User: The target is a type III secretion system chaperone from an unclassified Rhizobacter.

Target sequence: MDASAATEFQDVIRPLLARMGMAESRDPQRLVVTLMVDESLTVALLGHQPGFLVVIAELPELVDTGDAQRLLPLLSANGFTAEHPPLIGSVQADSGRFSLWARQRLAELDEAGVVALFDRLLAAASAVRDWLREPLPEPDAREPLHGEMRV

Starting minibinder: RRFYLIFFFANDPDLDEEDIFAQMRLAELVAEALRYFRENGGDEESLEEFEELLEEISEEFDGLEVYFEEA

This is the structural model for those sequences.
């Protein structure tokens, strides 16, 4: 393990951990920090790829992979975007759970940048969770009646 | 106002993607147990059950810390 790579990662995430109340790093060589936010959202901060920060949130809600009304909007959210870094949504193959992740160069991140990235991840996760918990509207029963009017 | 549980899993130089997701799942299980204790616990039996769970899990990680975000 490259001690310089671990130091760079820890230096970049330090402001974020300090905001959470952590006074000092527990292990300055650590490349993975795992969080539970508000007892419901699991987030990992990863530094194992040298020079990069990866942030991943895994949602507790399951996505019905047979339901296009769920899958199509989630897939559409991965469309082209000017946001940097883009948040990538994915359904995990082994669990059926939805995850959001992003990767950004450590050299691009200052204190405001890492906090903003984390906050953006949490906000997006919260929005997807809220949407997944809402019942989908039933198809409009009146659509078949349009054919009767053509008679 | 927001609070965090921070999990420090035992060092493993050979961690891969599967290990990272497994650690996230274990963190979720511990957090769920903590929530159950907070919602149903405070009596002697619930506290003992929770402490036994923490001892069982602590062999797999270096520590667990609880923090609250300051306003």

The structures and binding effects discussed here, however plausible, are computed rather than measured.

What does Phe8Glu + Asn11Gly + Arg35Lys + Glu69Leu do to the binder?

Reply: It is predicted to impair binding, so the starting design remains the incumbent. Binder Glu8 forms a salt bridge with target Arg30 but gives up the ring's contacts with target Met22 and Arg26. Binder Leu69 trades a salt bridge to target Arg19 for contact with target Met20 and Met22, and binder Gly11 hydrogen-bonds to target Gln29 instead of Asp27. Position 35 stays peripheral. No single edit can be blamed.

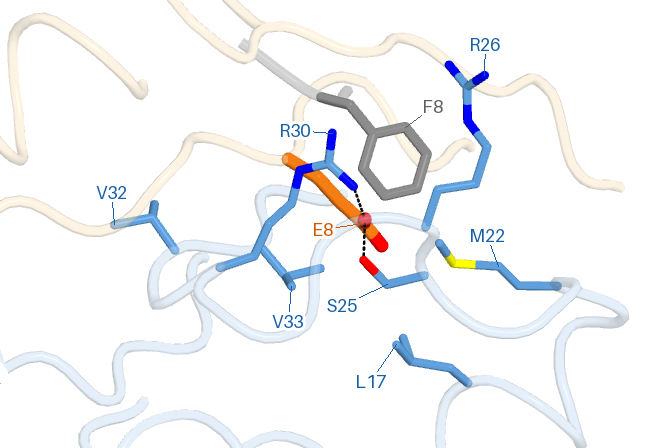
Phe8Glu, with the old side chain gray, the new one orange, and target residues including Met22, Arg26 and Arg30 blue. These views use one predicted model apiece and draw its polar contacts as dashes; the text goes by what most predictions agree on, which may be fewer bonds.

User: What about Gln23His + Glu28Gln + Arg35Ala?

Reply: This variant is expected to hurt badly, and no reliable bound structure emerges. In the incumbent, Glu28 rests against target Met36 and pairs with target Arg97, while the other two positions only graze the target. Losing that negative charge is a plausible cause.

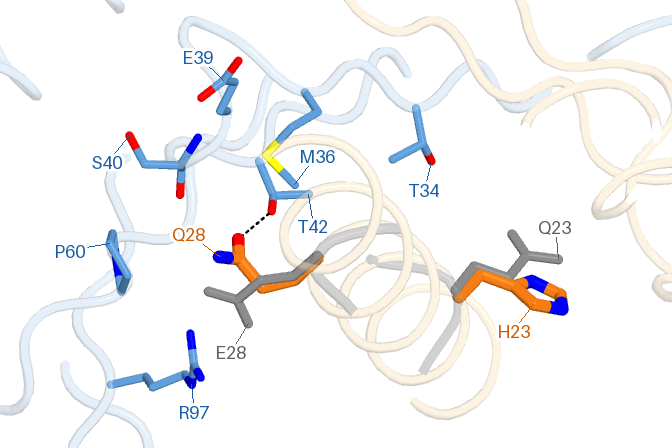
Glu28Gln and Gln23His, with target Thr34, Met36 and Arg97.

User: And Phe9Leu + Asn11Glu?

Reply: The calculation strongly disfavors it and cannot place the binder with confidence. The incumbent's loop sets Phe9 against target Thr34 and hydrogen-bonds through Asn11 to target Asp27. Leucine may fill the space less well, and glutamate may repel the aspartate.

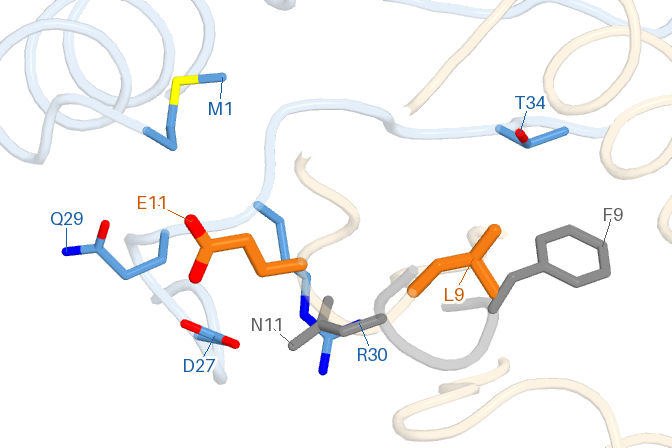
Asn11Glu and Phe9Leu, with target Asp27, Arg30 and Thr34.

User: How does Leu5Trp + Ile20Phe fare?

Reply: It is predicted to be deleterious, with an uncertain binding mode. Binder Leu5 and Ile20 lie against target Met36 and Leu46, respectively. Bulkier rings might crowd either spot.

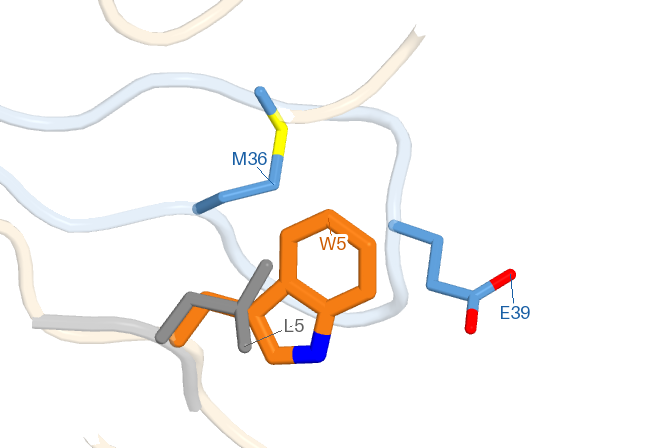
Leu5Trp, with target Met36 and Glu39.

User: What happens with Phe7Leu + Phe8Leu + Asn11Pro + Tyr36Arg?

Reply: These edits are expected to hurt. Without a dependable structure, the cause is a guess: proline cannot reproduce binder Asn11's hydrogen bond to target Asp27, and the two leucines shrink side chains on the strand that meets the target. Binder Tyr36 has no consistent contact to lose.

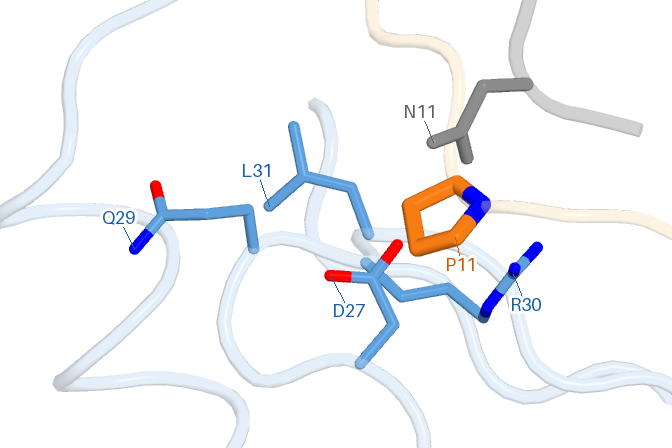
Asn11Pro, laid onto the incumbent's pose, with target Asp27, Gln29 and Arg30.

User: What about Arg2Ala + Ile20Asn + Phe68Tyr?

Reply: Binding is predicted to be greatly impaired, and the complex is poorly defined. Alanine cannot keep binder Arg2's salt bridge to target Asp38, and asparagine puts a polar group where binder Ile20 meets the hydrophobic target Leu46. Either could matter, whereas binder Phe68 only brushes target Met20.

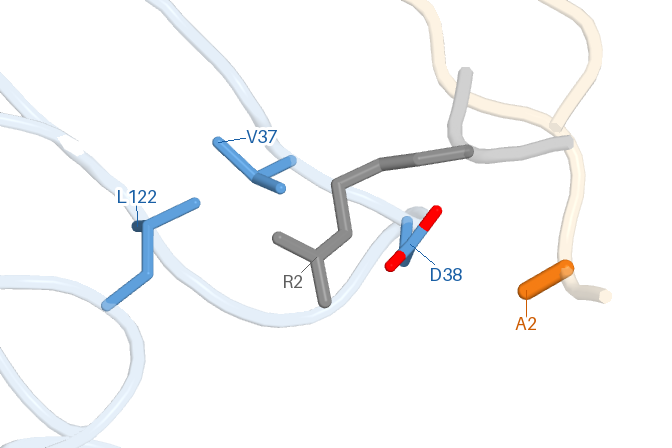
Arg2Ala, laid onto the incumbent's pose, with target Val37, Asp38 and Leu122.

User: And Phe8Asn + Met24Phe?

Reply: This pair is predicted to improve binding and becomes the incumbent. From the binder's first helix, Phe24 keeps methionine's contacts with target Thr42, Val43 and Ala44, and reaches target Thr34 and Glu58 in place of Ile56. A flat, rigid ring probably covers this sheet surface better. Binder Asn8 retains only a glancing contact with target Arg30, which points to position 24 as the source of the gain, though neither edit is tested alone.

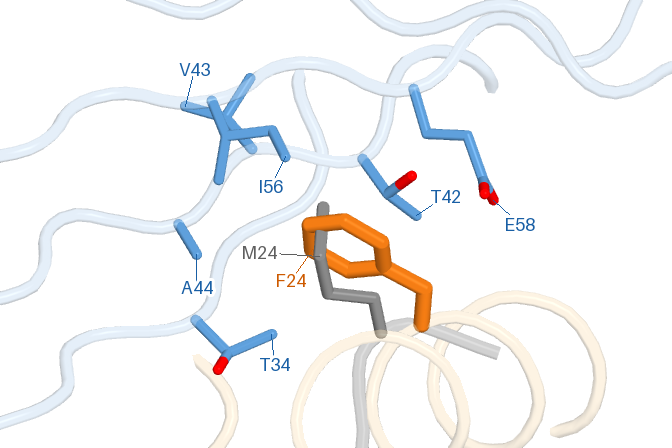
Met24Phe, with target Thr34, Thr42, Val43, Ala44 and Glu58.

User: What does Phe3Glu + Leu15Ile + Arg35Lys do?

Reply: It is expected to help, and all three edits carry forward. In a binder loop, Ile15 keeps the contact with target Val32 and adds target His48. However, binder Glu3 brings a like charge near target Glu39, and binder Lys35 loses arginine's salt bridge to that residue. The contacts do not readily explain the gain.

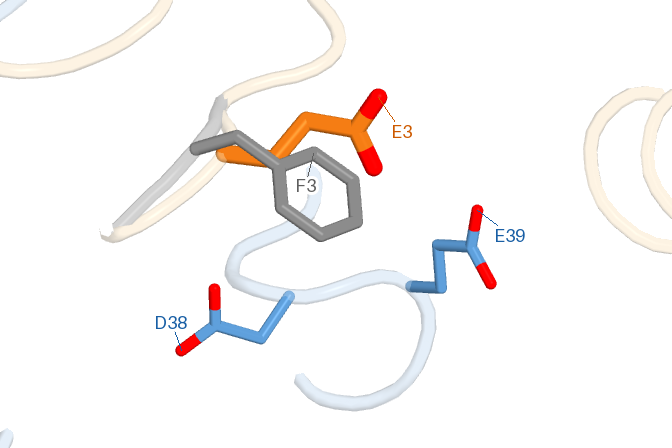
Phe3Glu, with target Asp38 and Glu39.

User: How about Glu3Arg + Phe7Leu + Ala31Ser + Glu69Phe?

Reply: The calculation favors this variant, making it the incumbent. Binder Arg3 turns a likely repulsion from target Glu39 into a salt bridge. On the binder's second strand, Phe69 gives up the pairing with target Arg19 to lie across target Met20, Gly21 and Met22, a nonpolar patch suited to a ring. Binder Leu7 loses side-chain packing but keeps its backbone bond to target Thr34, and binder Ser31 still meets target Met36. The credit cannot be divided.

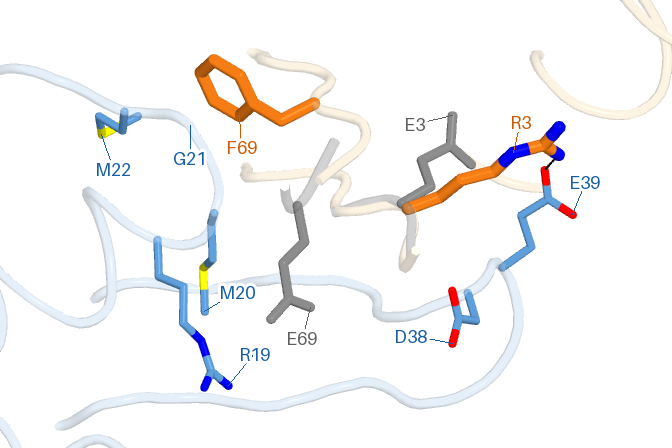
Glu3Arg and Glu69Phe, with target Met20, Gly21, Met22 and Glu39.

User: What about Asn8Gln + Phe24Val?

Reply: It is predicted to be strongly deleterious. Binder Val24 still reaches target Thr42 and Glu58 but loses target Thr34, Val43 and Ala44. Binder Gln8 adds a hydrogen bond to target Arg30 and contact with target Val33, apparently too little to offset the missing ring.

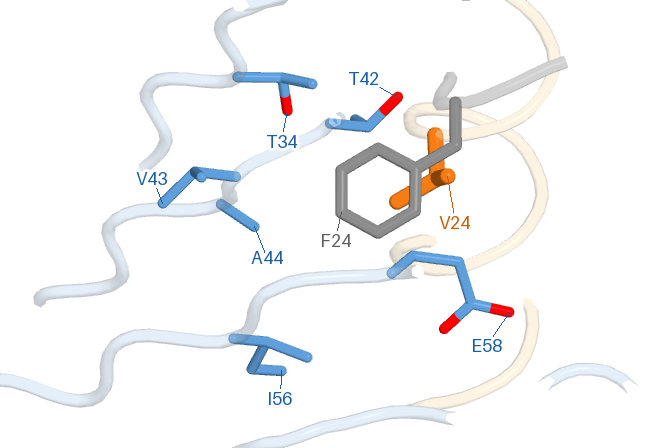
Phe24Val, with target Thr34, Thr42, Ala44 and Glu58.

User: And Glu48Arg + Leu64Ile + Ala71Asn?

Reply: This set is predicted to be neutral, so the incumbent stays. Binder positions 48 and 64 make no lasting target contact before or after. The binder's terminal Asn71 adds hydrogen bonds to the backbone of target Arg19 and Met20, but these may merely replace bonds to water.

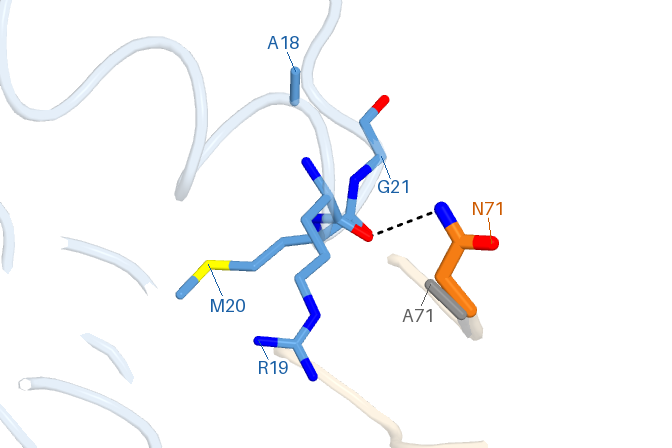
Ala71Asn, with target Arg19 and Met20.

User: What happens with Phe9Leu + Glu65Asp?

Reply: It is expected to hurt considerably. Binder Leu9 keeps the backbone hydrogen bond to target Arg30 but no longer reaches target Thr34. Neither acid at binder position 65 engages the target steadily, so the lost ring is the likelier cause.

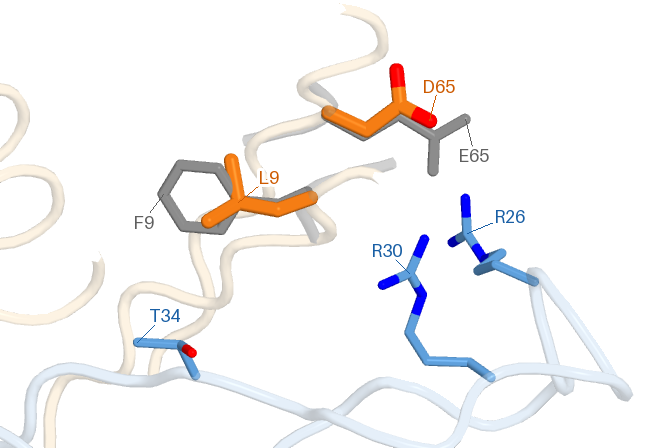
Phe9Leu and Glu65Asp, with target Arg26, Arg30 and Thr34.

User: How does Leu5Arg + Arg38Phe + Phe69Tyr fare?

Reply: It is heavily disfavored by the calculation, which yields no trustworthy complex. The edits put a charge where binder Leu5 meets target Met36, remove binder Arg38's salt bridge to target Glu39, and add a hydroxyl to the ring covering target Met20 and Met22. Any of these might contribute.

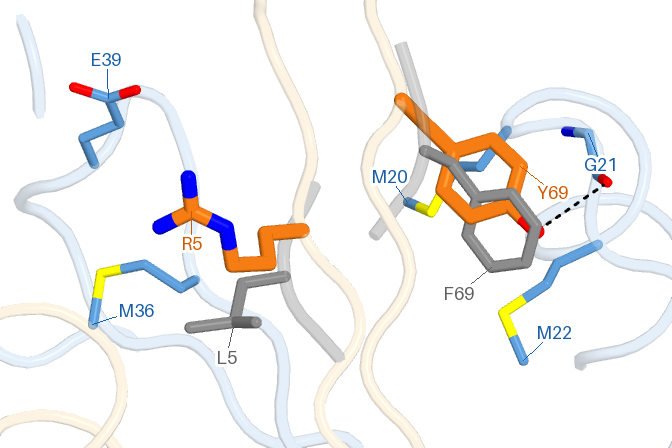
Leu5Arg and Phe69Tyr, with target Met20, Met22 and Met36.

User: What about Phe24Tyr + Arg25Pro + Glu28Ile + Tyr67Phe?

Reply: This variant is predicted to impair binding severely. Binder Tyr24 retains only target Thr42, and binder positions 25 and 28 lose their salt bridges to target Glu58 and Arg97, although binder Phe67 gains contact with target Arg26. Proline probably distorts the helix, so tyrosine itself cannot be judged here.

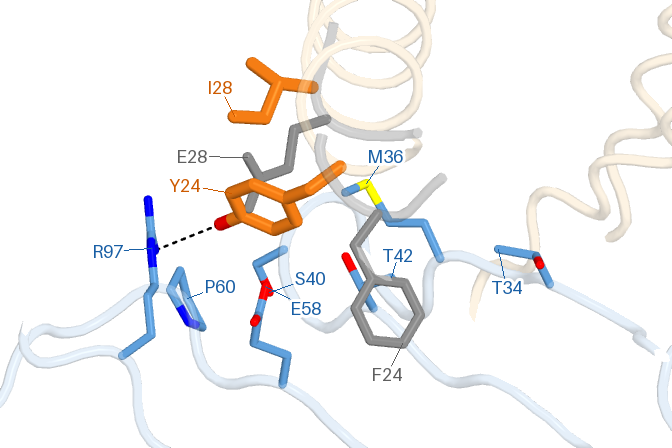
Phe24Tyr and Glu28Ile, with target Met36, Thr42, Glu58 and Arg97.

User: And Phe9Val + Phe24Ala + Arg25Tyr?

Reply: A strongly deleterious effect is predicted. Binder Val9 lets go of target Arg30 and Thr34, binder Ala24 reaches only target Thr42, and binder Tyr25 forfeits the salt bridge to target Glu58. Lost packing and lost charge pairing probably add up.

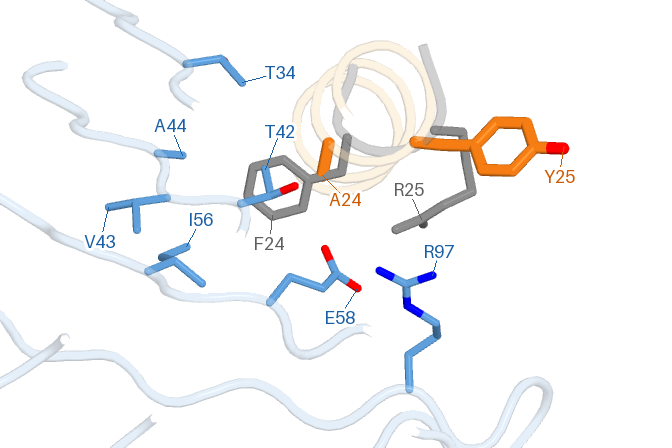
Phe24Ala and Arg25Tyr, with target Thr42, Ala44, Glu58 and Arg97.

User: What does Tyr4Arg + Asn8Glu do?

Reply: It is expected to hurt greatly, leaving the binder's placement unresolved. In the incumbent, Tyr4 nestles among target Met20, Val37 and Phe118, a hydrophobic site unlikely to welcome a charge. Replacing binder Asn8, beside target Arg30, may also play a part.

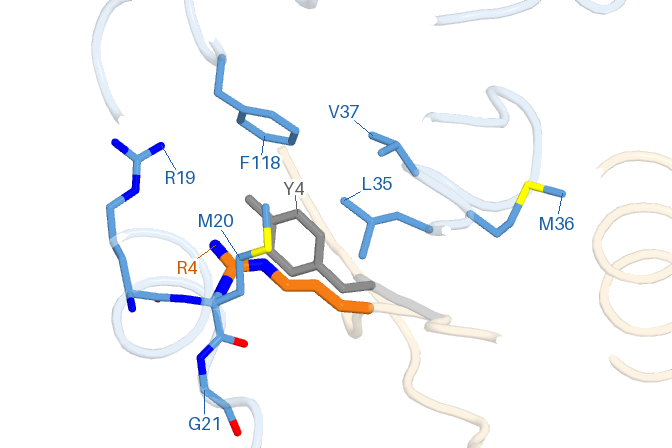
Tyr4Arg, with target Met20, Val37 and Phe118.

User: How about Arg3Leu + Phe24Leu?

Reply: The calculation disfavors it. Binder Leu3 keeps its backbone bonds to target Asp38 but can only touch target Glu39, without a salt bridge. Binder Leu24 holds target Thr42, Val43 and Ala44 while losing target Thr34 and Glu58. That partial coverage may explain why the setback is milder than in the valine and alanine variants, though their accompanying edits differ.

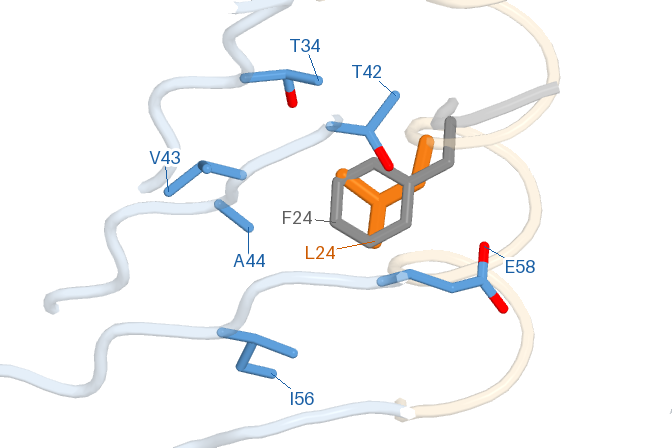
Phe24Leu, with target Thr34, Thr42, Val43, Ala44 and Glu58.

User: Which design comes out best, and what does this target want?

Reply: The best is the incumbent formed by Glu3Arg + Phe7Leu + Ala31Ser + Glu69Phe. It has a confidently modelled interface and is predicted to bind far better than the start, from which it differs by Phe3Arg + Phe7Leu + Phe8Asn + Leu15Ile + Met24Phe + Ala31Ser + Arg35Lys + Glu69Phe.

Its sequence: RRRYLILNFANDPDIDEEDIFAQFRLAELVSEALKYFRENGGDEESLEEFEELLEEISEEFDGLEVYFFEA

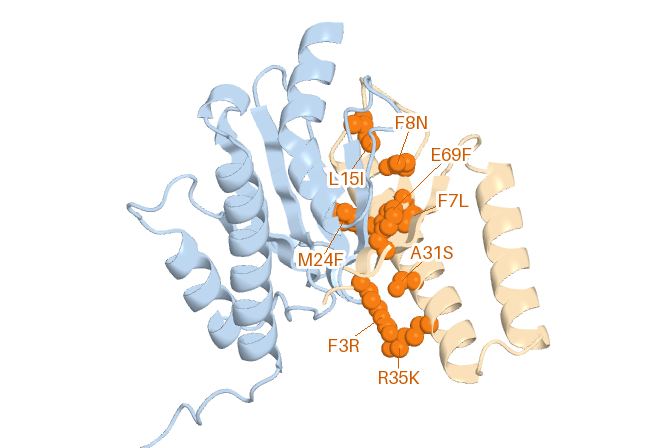
The final complex, with the target pale blue, the binder pale orange, and side chains that differ from the start as orange spheres.

Because the edits come in groups, preferences at single positions are inferences. The predictions favor a binder strand whose backbone pairs with target Thr34, Met36 and Asp38, carrying Tyr4 and Leu5 for hydrophobic contact. They favor phenylalanine at binder position 9 against target Thr34, at 24 over target Thr42 to Ala44, and at 69 across target Met20 to Met22, with the aliphatic binder Ile20 against target Leu46.

Around that packing, they favor complementary charges: binder Arg2, Arg3 and Arg38 facing target Asp38 and Glu39, and binder Arg25 and Glu28 facing target Glu58 and Arg97. Binder positions 7 and 8 can do without their rings. The predictions argue against smaller side chains at binder positions 9 and 24, arginine at 4 or 5, proline in the contacting helix, and removing that helix's salt bridges to target Glu58 and Arg97.